A binder for this site on vacuolar protein-sorting-associated protein 25 from ticks (Ixodoidea) faces a mixed surface. Aromatic rings and prolines lie beside polar and charged side chains, so covering the greasy parts also means approaching groups that are well satisfied by water. Every verdict on binding here, like every structure, comes from a computed prediction of the interface rather than a measurement.

Target sequence: MSEFEWPWQYNFPPFFTLQPTLATKEKQLEAWSSLILNYHRAHRAYVLDVTEALSSPLFHNKTISRKLSVEALRDILNAMSERGTVAWADKQRSRCYVFWRSPEEWGKLVYEWADASGHLNSVCTFYELVQGDDTTDTEFAGLDVDVLRLALQALEKQGKAELITFDGSEGVKFF

Starting minibinder, 65 residues: MSRYLRRLYRRLAELKEMLAAAEAVDAGGGEAARRKARRVQKLRDAIFDVIWDIADEKERQRRAQ

The two are predicted to dock like this:
Amino acid sequence: MSEFEWPWQYNFPPFFTLQPTLATKEKQLEAWSSLILNYHRAHRAYVLDVTEALSSPLFHNKTISRKLSVEALRDILNAMSERGTVAWADKQRSRCYVFWRSPEEWGKLVYEWADASGHLNSVCTFYELVQGDDTTDTEFAGLDVDVLRLALQALEKQGKAELITFDGSEGVKFF
Amino acid sequence: MSRYLRRLYRRLAELKEMLAAAEAVDAGGGEAARRKARRVQKLRDAIFDVIWDIADEKERQRRAQ
Repeated sequence: MSEFEWPWQYNFPPFFTLQPTLATKEKQLEAWSSLILNYHRAHRAYVLDVTEALSSPLFHNKTISRKLSVEALRDILNAMSERGTVAWADKQRSRCYVFWRSPEEWGKLVYEWADASGHLNSVCTFYELVQGDDTTDTEFAGLDVDVLRLALQALEKQGKAELITFDGSEGVKFF
Repeated sequence: MSRYLRRLYRRLAELKEMLAAAEAVDAGGGEAARRKARRVQKLRDAIFDVIWDIADEKERQRRAQ
């Protein structure tokens, strides 16, 4: 799905201030979570930088002069992290990964490619997977390297892959 | 318009009237001002919820077509 539509909440000014009542706040958090996921999917974006994002159209609706506070954005991202749709990239919580497709789902796509293309029992570099000529038509082409690593770790836990480091490069062997 | 939507719009009109009355109270300061602020916030939260429910129901009806 490549079409992105702003939800009605984006043009509802109180949406940009998290409400103190728990039930109401939960509605807001769910709507923001869906919006964040759909926006990143539509832009094929994998990483959210908090400072940069606050000035982007996602969190700043200039038409109605409303924007999220940094505190509200952190609350939303923390709630998403608790649900597994976001993972903080640092302890300062300045950057996070946005999983509009989970690492497990990315891993499945990579494994299906490896199986279909005859790469089982051989080693691929991370570069070959996301930037290589043999993967240009895949859904995971251009995937963020840190998200790729998480996806491959999920496969490793299933016994379907082994992460390998050699000569300063990262690679994976599929089984 | 469905019975459920008519009920929601009626409730919204009631809450807006209550909010206007609550905002019009001249509470001065201290405890009375804090009571007014809590009442106003509760009414704003209730209005938020009803507007949300109206929009959700309209979207649900549109998608069912």

The binder meets the target with its second helix, where all the swaps lie. Each candidate makes one swap in the working design, the best so far, and is judged against it.

## Phe48Gln

Swapping the binder's Phe48 for glutamine is predicted to be harmful. The phenyl ring lies against the target's Phe12, Pro14, Gln19, Thr24 and Gln28, and without it the binder cannot be placed reliably. A flexible, polar amide is probably a poor substitute for that broad nonpolar face. Phe48 stays.

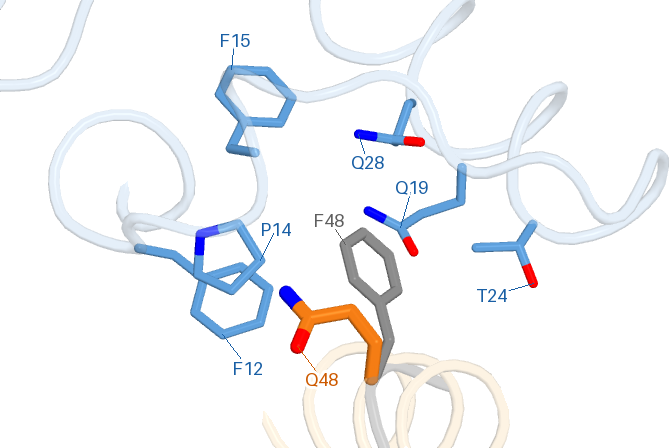
Phe48Gln laid onto the earlier pose, with the old side chain gray, the new one orange, and target Phe12, Pro14, Phe15, Gln19, Thr24 and Gln28 blue. Only one of the repeated predictions is pictured each time, with dashes for its possible hydrogen bonds; only those that persist from model to model count as bonds in the text.

## Trp52Met

The prediction for Trp52Met is that it is harmful. The binder's indole spans target Trp8, Gln9, Phe15, Lys27, Gln28 and Ala31, whereas the methionine candidate has no dependable pose. Methionine is also hydrophobic, which suggests that the ring's size and flatness matter. The working design keeps tryptophan.

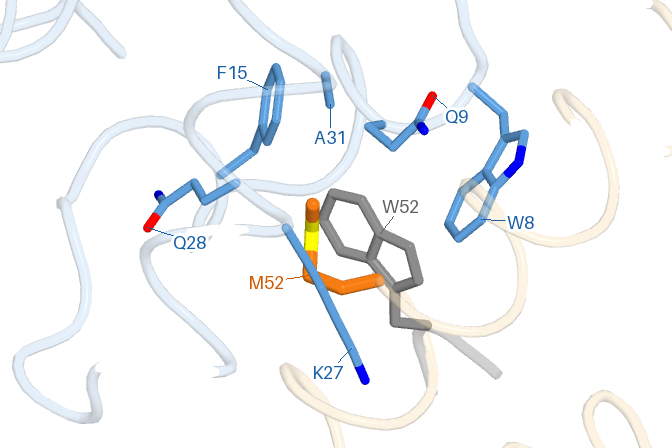
Trp52Met among target Trp8, Gln9, Phe15, Lys27, Gln28 and Ala31.

## Asp45Asn

Asp45Asn is predicted to be harmless, leaving the ranking about level. The binder's aspartate hydrogen-bonds to target Thr21, while asparagine only grazes Gln19, Pro20 and Thr21. The salt bridge from binder Asp49 to target Lys27 also disappears, so neither polar link seems decisive here. The swap is not kept.

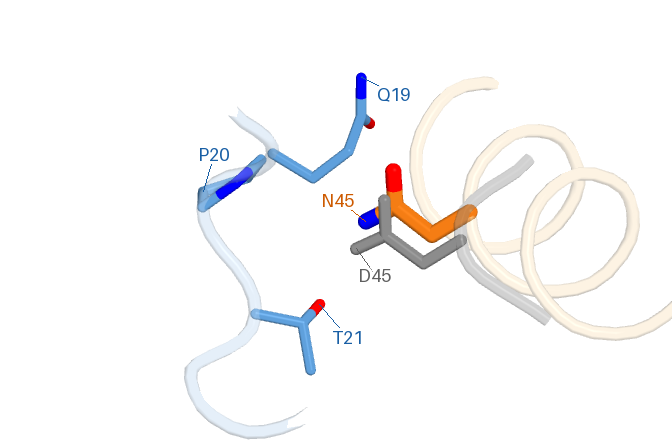
Asp45Asn beside target Gln19, Pro20 and Thr21.

## Asp56Lys

Reversing a charge with Asp56Lys is predicted to be very helpful. Aspartate hardly reaches target Trp8, but lysine rests against it. Binder Ala55 also gains contact with target Phe12, while binder Asp49 loses its hydrogen bond to target Thr24 and binder Trp52 leaves target Ala31. A long side chain with a positive tip plausibly suits the electron-rich indole of Trp8 better than a short acid does. This candidate becomes the working design.

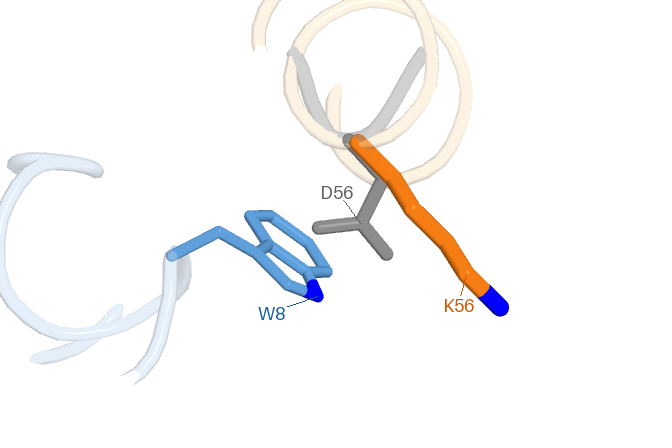
Asp56Lys beside target Trp8, with the old binder laid onto the new pose.

## Glu59Asp

Glu59Asp, which shortens an acid by one carbon, is predicted to be helpful. Both side chains lie against target Trp8, so the contacts do not explain the gain. Asp59 is carried forward alongside Lys56.

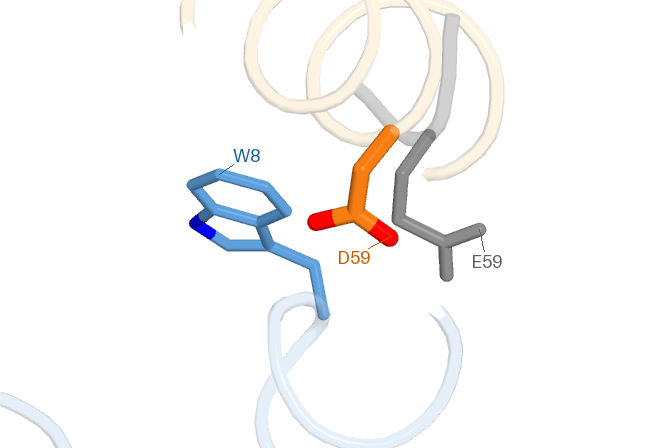
Glu59Asp next to target Trp8.

## Phe48His

The Phe48His swap is predicted to be very harmful. In the working design, phenylalanine touches target Phe12, Pro14, Gln19, Thr24, Lys27 and Gln28. Histidine keeps only Gln19 and Thr24, losing the nonpolar partners. Its ring is aromatic but apparently too small or too polar for this patch, and Phe48 remains.

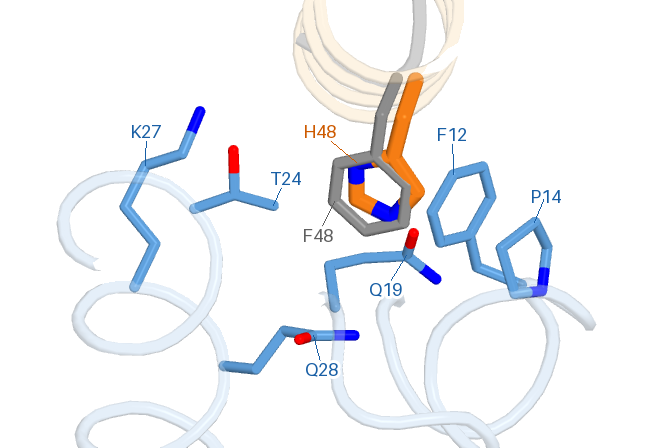
Phe48His with target Phe12, Pro14, Gln19, Thr24, Lys27 and Gln28.

## Lys56Arg

Exchanging one base for another in Lys56Arg is predicted to be neutral. Arginine leans on target Trp8 as lysine does, consistent with a position that accepts either long, positively charged side chain. With nothing gained, lysine stays.

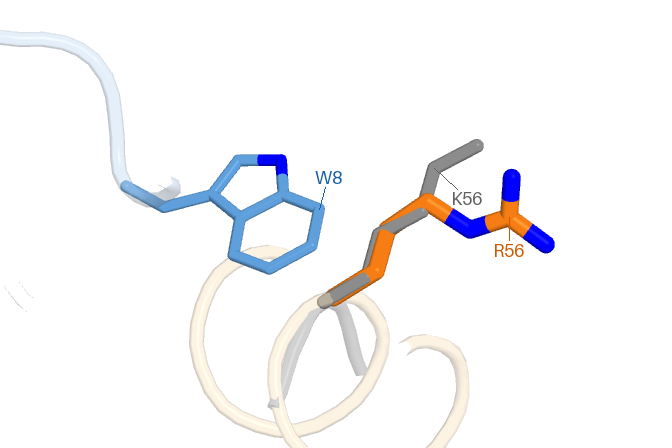
Lys56Arg alongside target Trp8.

## Ala55Gln

Ala55Gln is predicted to be harmful by a wide margin. Glutamine touches target Trp8 and Phe12, as alanine does, and contacts even appear between binder Gln41 and target Pro20 and between binder Trp52 and target Ala31. The contacts therefore do not account for the loss. One possibility is that a larger, polar group is costly to bury against these rings. Alanine is retained.

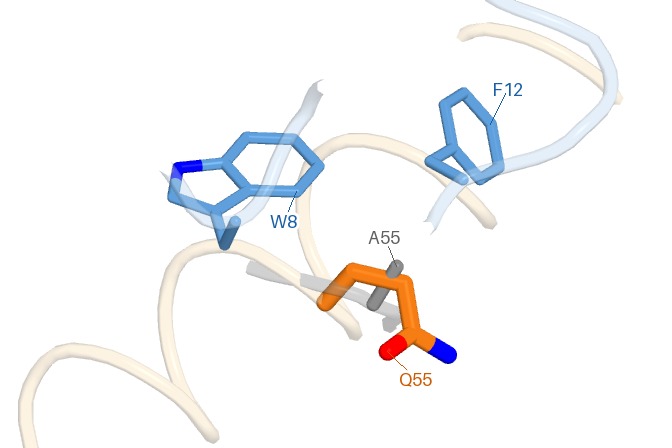
Ala55Gln beside target Trp8 and Phe12.

## Ala55Glu

An acid at the same position, Ala55Glu, is predicted to be very harmful. The target partners are again Trp8 and Phe12. Since the neutral amide also fares badly, size or polarity is a likelier cause than charge alone, though these candidates cannot separate the two. Ala55 stays.

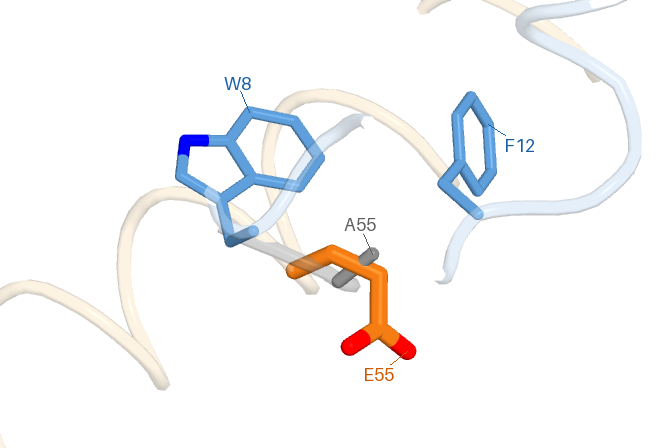
Ala55Glu with target Trp8 and Phe12.

## Lys56Ile

The prediction marks Lys56Ile as strongly harmful. Lysine lies along target Trp8, but with isoleucine the complex has no trustworthy arrangement. Hydrophobic surface alone seems insufficient: this shorter, branched residue lacks the reach and positive charge that lysine and arginine share. The swap is dropped.

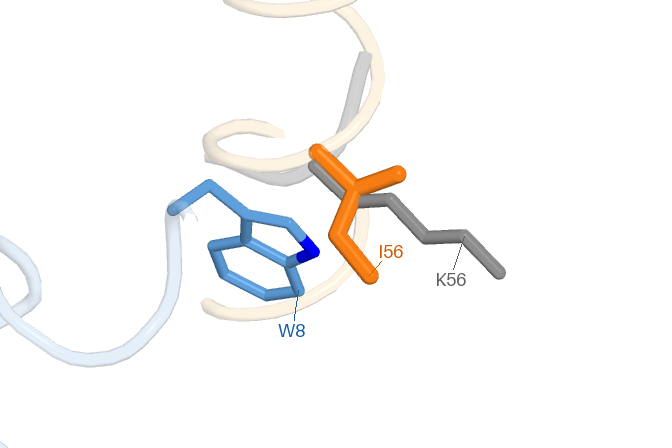
Lys56Ile laid onto the earlier pose, near target Trp8.

## Ile51Met

Ile51Met is predicted to be harmless, with no real gain. Either side chain meets target Phe12, so this contact appears to accept both branched and unbranched nonpolar shapes. The working design keeps isoleucine.

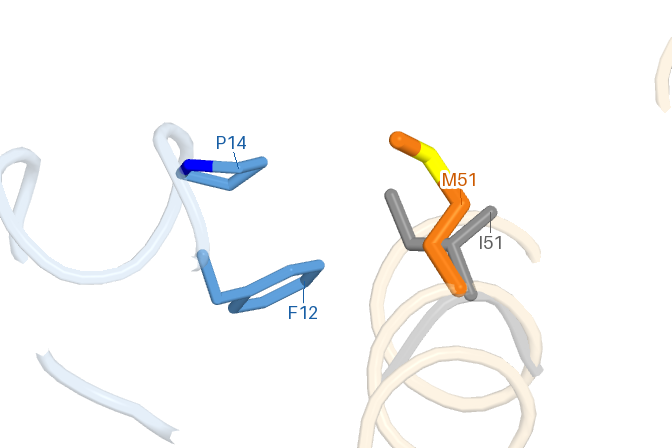
Ile51Met near target Phe12 and Pro14.

## Asp59His

With Asp59His, the predicted effect is neutral. Histidine takes over aspartate's contact with target Trp8. A negative charge thus seems unnecessary here, and it remains unclear why glutamate does less well. Aspartate is retained.

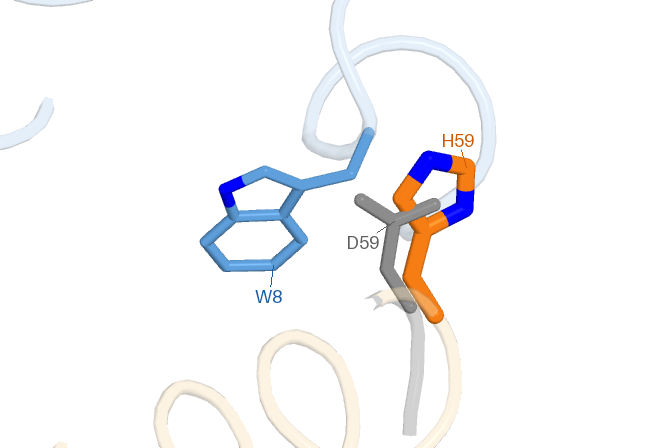
Asp59His beside target Trp8.

## Arg38Glu

The charge reversal Arg38Glu is predicted to be harmless, ranking about the same. Neither residue makes a lasting contact with the target, which probably explains the indifference. Arg38 is left in place.

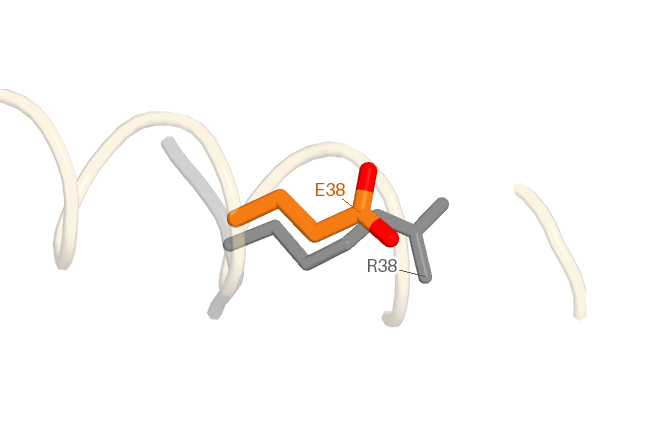
Arg38Glu, with no target residue close enough to be drawn.

## Gln41Ala

Trimming a side chain with Gln41Ala is predicted to be harmful. Glutamine only brushes target Pro20 and Thr21, and alanine has no consistent partner. A new hydrogen bond from binder Asp45 to target Thr24 does not make up the difference. The light contact with the target loop may matter more than it appears to, and Gln41 stays.

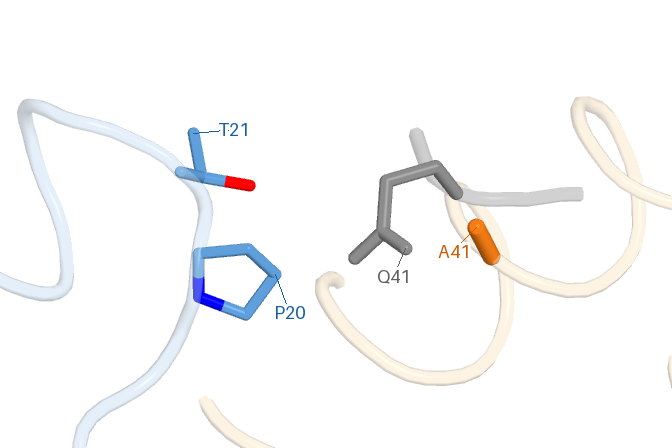
Gln41Ala near target Pro20 and Thr21.

## Phe48Ala

Phe48Ala is predicted to be severely harmful. The swap removes the ring that reaches from target Phe12 and Pro14 across to Lys27 and Gln28, and the binder's placement becomes uncertain. A methyl group presumably leaves that surface uncovered. Phenylalanine is kept.

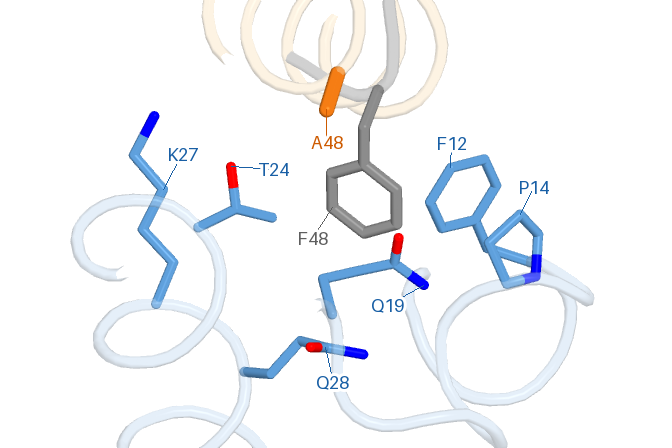
Phe48Ala among target Phe12, Pro14, Gln19, Thr24, Lys27 and Gln28.

## Arg63Val

Near the binder's C-terminus, Arg63Val is predicted to be neutral. Arginine forms a salt bridge with target Glu5, while valine makes no regular contact. An ion pair at the rim competes with water, which may be why losing it costs so little. The working design is unchanged.

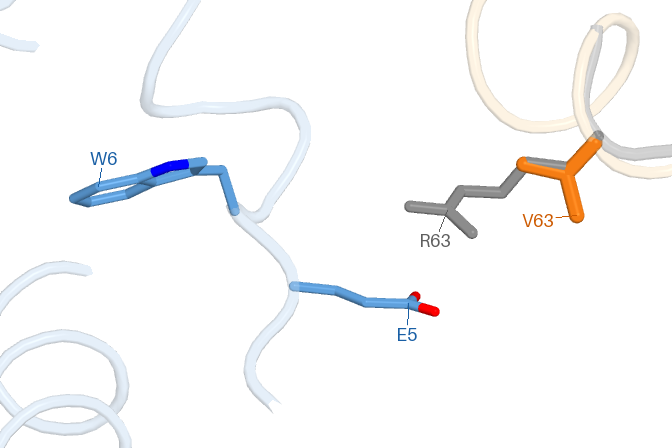
Arg63Val near target Glu5 and Trp6.

## Asp49Asn

Turning an acid into an amide with Asp49Asn is predicted to be helpful. The salt bridge to target Lys27 gives way to hydrogen bonds with both Thr24 and Lys27, and binder Asp45 gains a hydrogen bond to target Thr24. Asparagine can donate as well as accept hydrogen bonds and sheds water more easily than aspartate, either of which could suit this spot. Asn49 joins the working design.

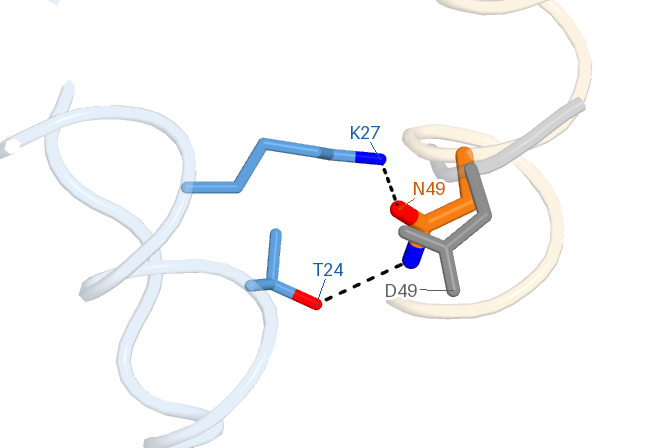
Asp49Asn with target Thr24 and Lys27.

## Asn49Ser

Asn49Ser is predicted to be very harmful. Serine loses the hydrogen bonds to target Thr24 and Lys27 and merely skims the lysine, while the bond from binder Asp45 to target Thr24 goes too. The hydroxyl probably sits too close to the backbone to reach these partners. Asparagine stays.

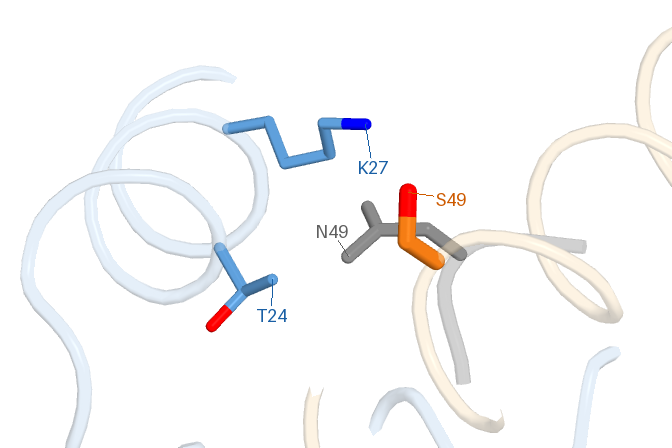
Asn49Ser beside target Thr24 and Lys27.

## The resulting design

The best design of the series carries Asp49Asn, Asp56Lys and Glu59Asp. It ranks far above the start, and its interface is predicted with confidence.

Final sequence: MSRYLRRLYRRLAELKEMLAAAEAVDAGGGEAARRKARRVQKLRDAIFNVIWDIAKEKDRQRRAQ

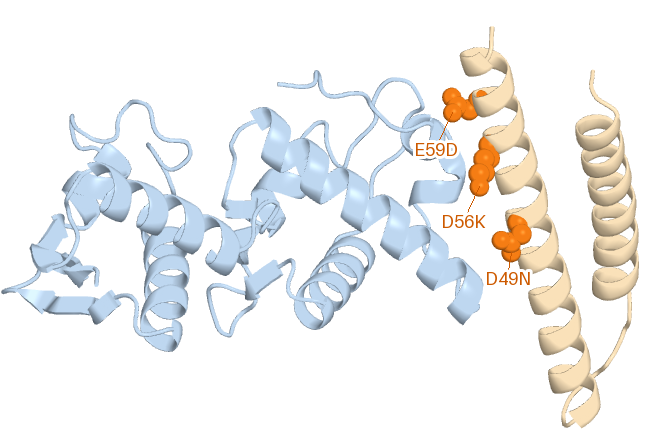
The whole final complex, with the target pale blue, the binder pale orange and the side chains that differ from the start as orange spheres.

## What this target wants

The predictions favor a helix with large aromatic residues at the center of its binding face. Binder Phe48 covers the target patch around Phe12 and Pro14, and binder Trp52 reaches from target Trp8 and Phe15 to Lys27 and Gln28. Beside them, binder position 55 does best as a small alanine, while position 51 takes isoleucine or methionine.

Against target Trp8, the predictions favor lysine or arginine at binder position 56, and aspartate or histidine over glutamate at 59. On the polar side, they favor asparagine at binder position 49, bonding to target Thr24 and Lys27, and glutamine over alanine at binder position 41. The binder's charges at 38, 45 and 63 appear dispensable in the swaps tried.

The changes to avoid, by these predictions, are a smaller or more polar residue at 48, loss of the ring at 52, a larger polar residue at 55, aspartate or isoleucine at 56, and a side chain as short as serine at 49.